A nanobody against a bacterial ABM domain-containing protein

The binder covers a largely nonpolar patch of the target, where side chains from helices and a strand gather beside a loop that runs into a short, charged stretch of strand. The target is a bacterial ABM domain-containing protein, and the binder is a nanobody of 114 residues. All structures and binding effects here come from computation, and none is a measurement.

Target sequence: MYGLIGRMLSVDGQRDALLDLLLEGTGEMPGCVSYIVARDPKDPNGIWITEVWETQAHHMASLKLPAVQTTIAKARPIIAGFAERFETEPVLRS

Starting nanobody: QVQLVESGGGLVQAEGSLRLSCLVSGDAFSAYDVGWYRQAPGKQREFVARILIGGRIEYADSVRGRFTISKDNSKKTLYLQMGSLQPEDTAVYYCRLRNWLGYWGQGTQVTVSS

Predicted starting complex, target first:
Amino acid sequence: MYGLIGRMLSVDGQRDALLDLLLEGTGEMPGCVSYIVARDPKDPNGIWITEVWETQAHHMASLKLPAVQTTIAKARPIIAGFAERFETEPVLRS
Amino acid sequence: QVQLVESGGGLVQAEGSLRLSCLVSGDAFSAYDVGWYRQAPGKQREFVARILIGGRIEYADSVRGRFTISKDNSKKTLYLQMGSLQPEDTAVYYCRLRNWLGYWGQGTQVTVSS
């Protein structure tokens, strides 16, 4: 299992638009076990993304999927930056 | 495939200056948050400075006013101008590129002697 916990920053006033794009573009990704997008309650531009993948290779491959590429292109003008990024080794309930 | 090569490290006297460079190959440089981190012997890697995709510049408190980060998109090069160097700035300095992925360079040693 390969996990990511990351925080992304939107342009001012565009956080909900960025959330909508992320949710639209991530519905069907091979090897994705979990993909959760959340508002940062302490930063009006902050978005937390918690991901679980079967392998790191599946996560890397997802960035080349046509739907994900379309989402990235639409999101780029309203992304202000990429903040925290933590790689994890998820442990699932049996 | 993205590769990052740091240069410009070395031995310098206290109160001296150095300019670090990080040459990026293999991908579009302008599509990343770019930054510098450092690791002193026996310590965890710590943030030094970064330029976000949106253009905002951030510095660690310990280097603000002494270090200046800059980049040249046409040369695909990230810079760190380090001034008023002190022995506590001694570390291996790493460049980092960040978007949906994260890349690290191999590092360049900076040693500040008294």

Residues are numbered sequentially along each chain, not by an antibody scheme. At the start, the binder's CDR3 places W100 against target M8, L22, L63, I72, I79 and F82, while its D33 and G54 hydrogen-bond to the backbone of the target loop. Each trial alters the parent sequence, meaning the best design so far, and is compared with it.

Trial 1. My read on R56Y+W100F is a probable loss in predicted affinity. In the parent sequence, binder R56 in CDR2 only grazes target L9, whereas W100 lies against six hydrophobic side chains. The variant has no reliable pose. Phenylalanine may be too small to span that patch, but the two substitutions cannot be separated. Both are dropped.

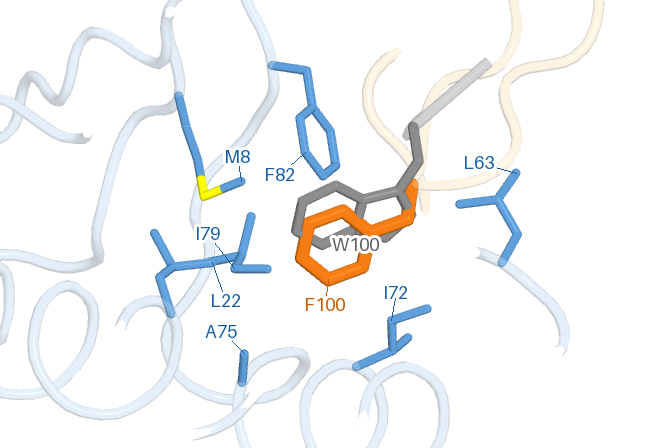
W100F with target M8, L22, L63, I72, I79 and F82, showing the old side chain in gray, the new in orange and target residues in blue. These views use one predicted model apiece and draw its polar contacts as dashes; some don't hold up in repeat predictions, and the text doesn't count them.

Trial 2. S30D appears to improve predicted binding. Binder S30 in CDR1 has no consistent contact, while D30 hydrogen-bonds through its backbone to target R76. Binder I53 also gains packing on target I79, and binder R96 no longer sits near the like charge of target R85. No salt bridge to D30 appears, so the benefit may come from a small shift in how the nanobody sits. S30D joins the parent sequence.

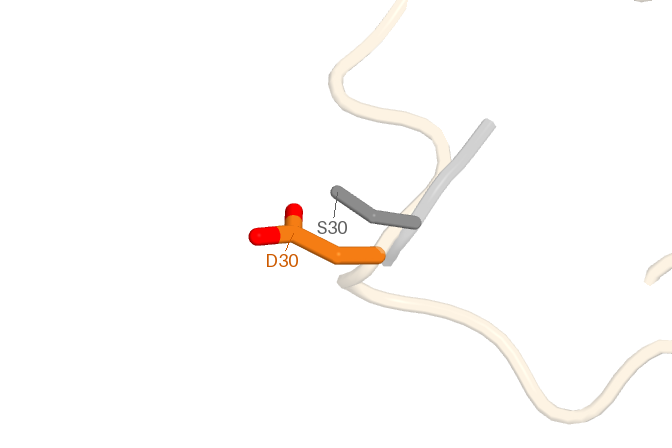
S30D, with no target residue close enough to be drawn.

Trial 3. On a quick pass, I53L seems neutral for predicted binding. Binder I53 in CDR2 rests on target R76, I79 and A80. Leucine keeps the I79 contact and makes a backbone-to-backbone hydrogen bond with A80, plausibly an even trade for the lost packing. The parent sequence keeps isoleucine.

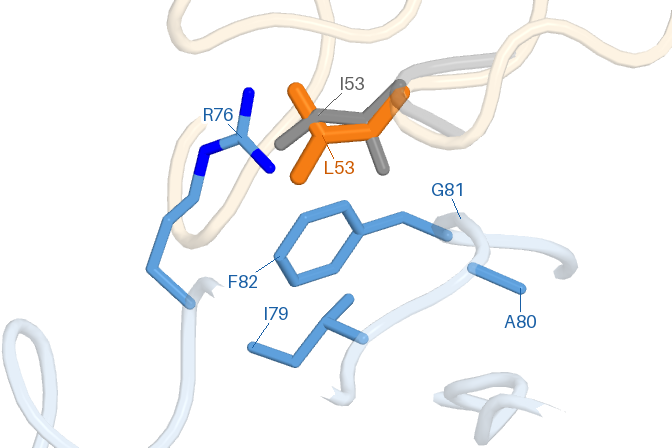
I53L with target R76, I79, A80, G81 and F82.

Trial 4. I read L101F as a large loss in predicted affinity. Binder L101 in CDR3 lies against the target's helical residues M60 and L63, and with phenylalanine no dependable pose emerges. Both side chains are hydrophobic, so shape is the likelier problem: a rigid ring may not fit where a branched chain does. Leucine stays.

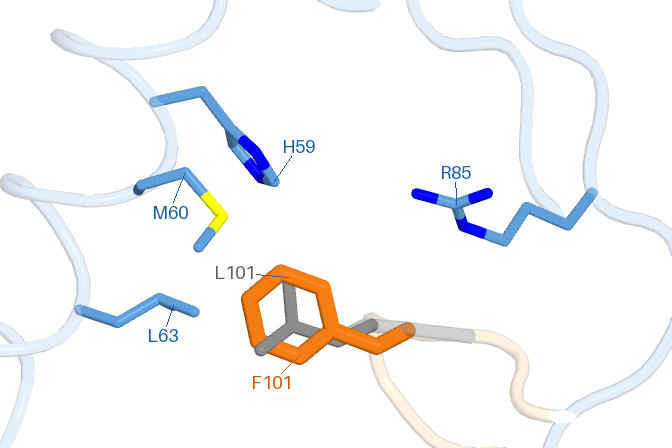
L101F with target H59, M60, L63 and R85.

Trial 5. N99T appears to impair predicted binding severely. Binder N99 touches only target F82, yet the threonine variant cannot be placed with confidence. One contact hardly explains this. A beta-branched residue restricts the backbone and may distort CDR3 right beside W100. The substitution is discarded.

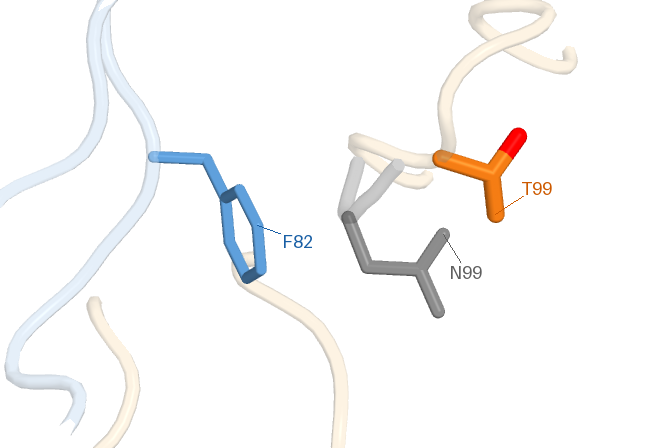
N99T, laid onto the parent's pose, with target F82.

Trial 6. D30Q+W100M seems to hurt predicted binding badly. In the parent sequence, binder D30 has its backbone bond to target R76 and W100 covers the hydrophobic patch; the variant has no settled pose. Flexible methionine offers less surface than an indole ring, though the change at position 30 could also contribute. Neither is kept.

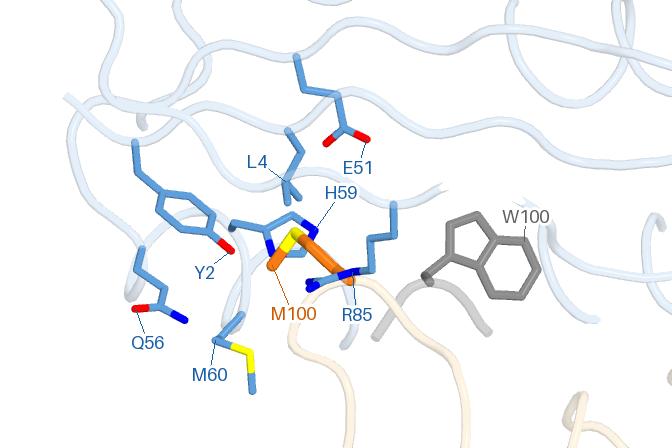
W100M, laid onto the parent's pose, with target Y2, L4, E51, Q56, H59, M60 and R85.

Trial 7. My read on R98L is a large gain in predicted affinity. Binder R98 in CDR3 hydrogen-bonds to the backbone of target A83 and E84, but brings its positive charge close to target R85. Leucine gives up those bonds and packs along target F82, A83, E84 and R85. Binder D33 gains a bond to the A83 backbone, and binder R50 moves its bond there from F82. Relief of repulsion together with a close nonpolar fit probably accounts for the gain. R98L enters the parent sequence.

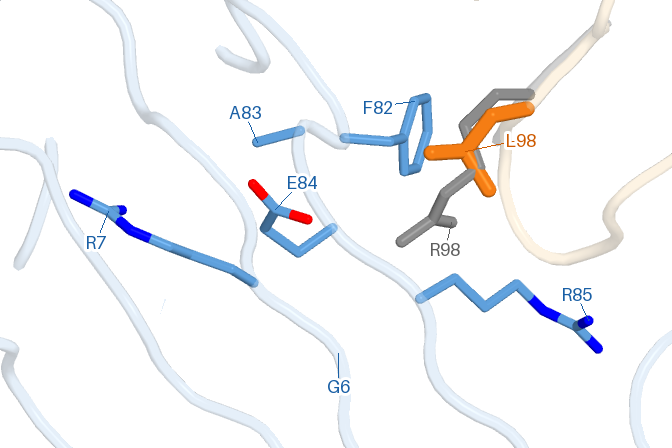
R98L with target G6, R7, F82, A83, E84 and R85.

Trial 8. A31I+W100S appears to weaken predicted binding greatly. Binder A31 in CDR1 barely reaches target R76, while W100 is the main hydrophobic contact, and the variant yields no trustworthy pose. Small, polar serine would leave the patch uncovered, which makes it the likelier cause, although it is not tested alone. Both are set aside.

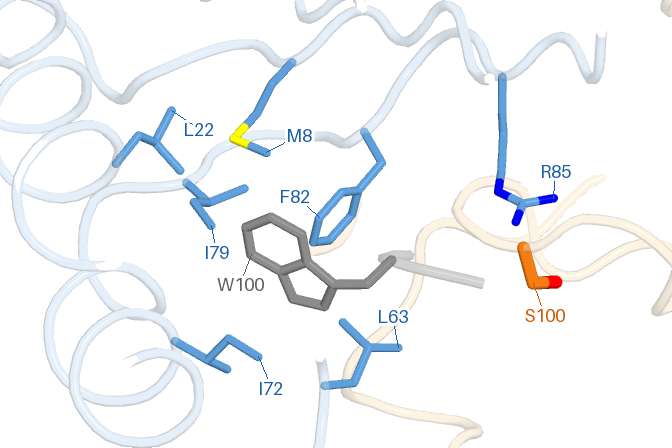
W100S, laid onto the parent's pose, with target M8, L22, L63, I72, I79, F82 and R85.

Trial 9. At a glance, N99Y seems to hurt predicted binding. Tyrosine rests on target F82 just as asparagine does, so its ring finds no new partner. Meanwhile binder I53 loses target I79 and A80 and lands on G81, suggesting that the added bulk nudges the binder along the target loop. Asparagine remains.

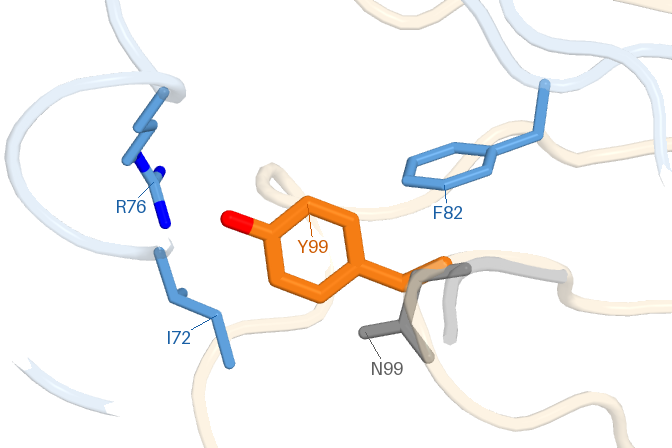
N99Y with target I72, R76 and F82.

Trial 10. I read R50M as a steep loss in predicted affinity. Binder R50 in CDR2 both lies against target A83 and hydrogen-bonds to its backbone. Methionine keeps a long, flexible chain but cannot donate that bond, which may be why no convincing pose is found. The parent sequence is unchanged.

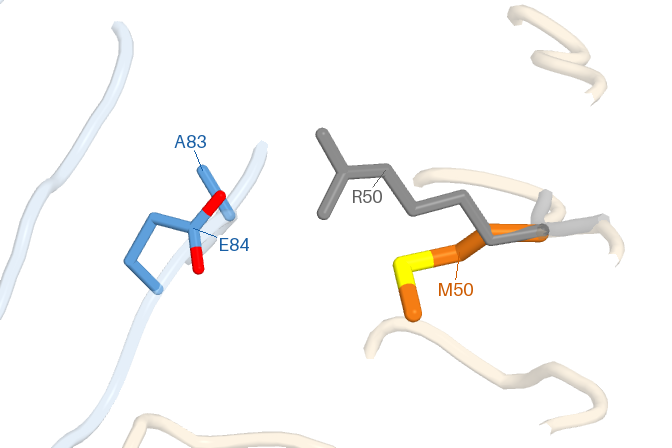
R50M, laid onto the parent's pose, with target A83 and E84.

Trial 11. R50Y appears to impair predicted binding sharply. The same contacts with target A83 are at stake, and the pose again becomes uncertain. Tyrosine can donate a hydrogen bond, so the site probably needs arginine's particular reach, geometry or charge as well. Arginine stays.

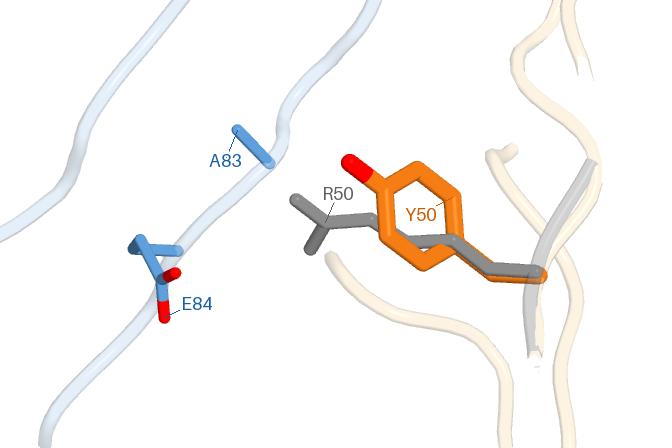
R50Y, laid onto the parent's pose, with target A83 and E84.

Trial 12. I53L+N99G seems to help predicted binding. Binder I53 touches target I79, A80 and F82; leucine keeps I79 and adds the backbone bond with A80. Glycine at binder position 99 gives up most of the contact with target F82, but may let CDR3 bend more comfortably. The neutral result for I53L in trial 3 hints that glycine matters, but that parent lacked R98L, so the credit stays with the pair. Both are carried forward.

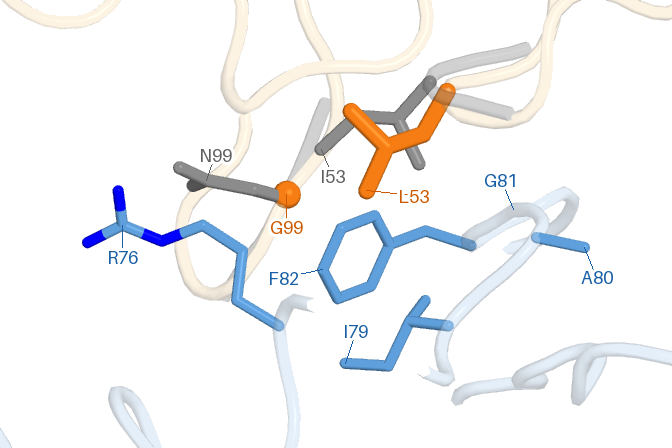
I53L+N99G with target R76, I79, A80, G81 and F82.

Trial 13. My read on L98H is a large loss in predicted affinity. Histidine bonds to the backbone of target F82 and still touches F82 and R85, but lacks leucine's packing on A83 and E84. Binder R50 also loses its packing on target A83, and binder L101 its contact with target M60. Since histidine is usually uncharged, removing arginine's charge seems only part of leucine's advantage, with nonpolar fit supplying the rest. Leucine is retained.

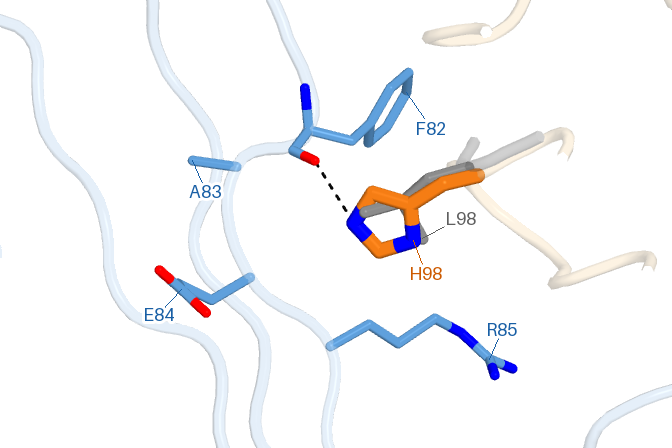
L98H with target F82, A83, E84 and R85.

Trial 14. L52K+L101Q appears to impair predicted binding. Binder L52 in CDR2 only brushes the target, whereas lysine packs on target G81 and bonds to the F82 backbone. Glutamine at 101 keeps target M60 and bonds to R85, but loses L63. Binder D33 and R50 both lose their bonds to target A83. The new polar contacts apparently fail to repay these losses, and neither substitution is adopted.

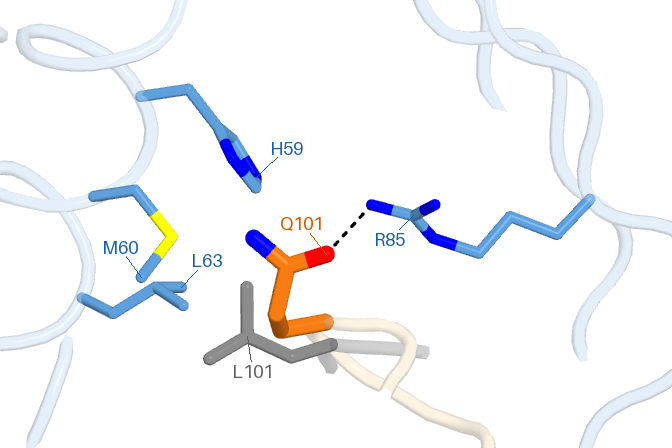
L101Q with target H59, M60, L63 and R85.

Trial 15. On a quick pass, A31T+G99M seems to hurt predicted binding a great deal. Both residues go from grazing target F82 to firmer contact, threonine with target R76 and methionine with F82. Binder R50 even gains a salt bridge to target E84. However, binder L98 loses target A83 and binder L101 loses target M60, so CDR3 may be sitting less well. Either substitution could be responsible, and both are dropped.

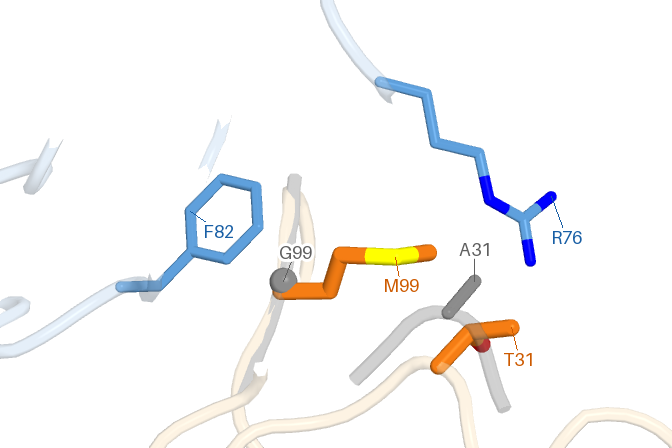
A31T+G99M with target R76 and F82.

Trial 16. I read D33W+L52V as a heavy loss in predicted affinity. Binder D33 in CDR1 lies on target G81 and F82 and bonds to the backbone of F82 and A83, while binder L52 is marginal. The variant has no credible pose. Bulky tryptophan cannot accept hydrogen bonds as aspartate does, making it the likelier cause, though valine is not cleared. The parent sequence stands.

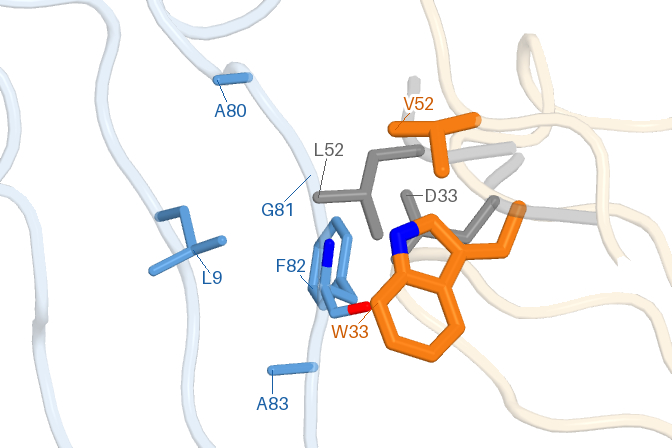
D33W+L52V with target L9, A80, G81, F82 and A83.

The best design is that of trial 12, which differs from the start by S30D+I53L+R98L+N99G. It is predicted to bind far better than the starting nanobody, with a confidently modelled interface.

Final nanobody: QVQLVESGGGLVQAEGSLRLSCLVSGDAFDAYDVGWYRQAPGKQREFVARILLGGRIEYADSVRGRFTISKDNSKKTLYLQMGSLQPEDTAVYYCRLLGWLGYWGQGTQVTVSS

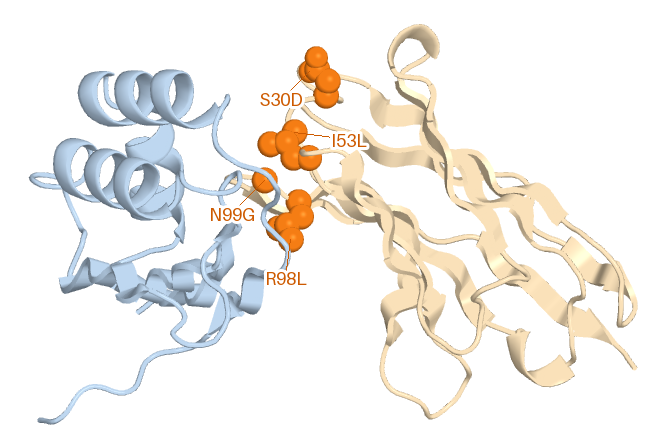
The final complex, with the target pale blue, the binder pale orange and the side chains that differ from the start as orange spheres.

The predictions favor a binder that covers the target's hydrophobic patch and hydrogen-bonds to the backbone beside it. They favor tryptophan at binder position 100, spanning target M8, L22, L63, I72, I79 and F82, although every replacement there comes with a second substitution. Leucine is preferred on both flanks, at 98 along target F82 to R85 and at 101 against target M60 and L63. On the polar side, binder D33 and R50 hold the backbone of target F82 and A83, while binder L53 and G54 pair their backbones with target A80. Aspartate at binder position 30 and glycine at 99, the latter tested only with I53L, are favored despite little final contact.

The predictions argue against a positive charge near target R85, histidine at binder position 98, phenylalanine at 101, branched or bulky residues at 99, and methionine or tyrosine at 50. They also disfavor new polar contacts that come at the cost of the existing hold on target A83 and the helix bearing M60 and L63.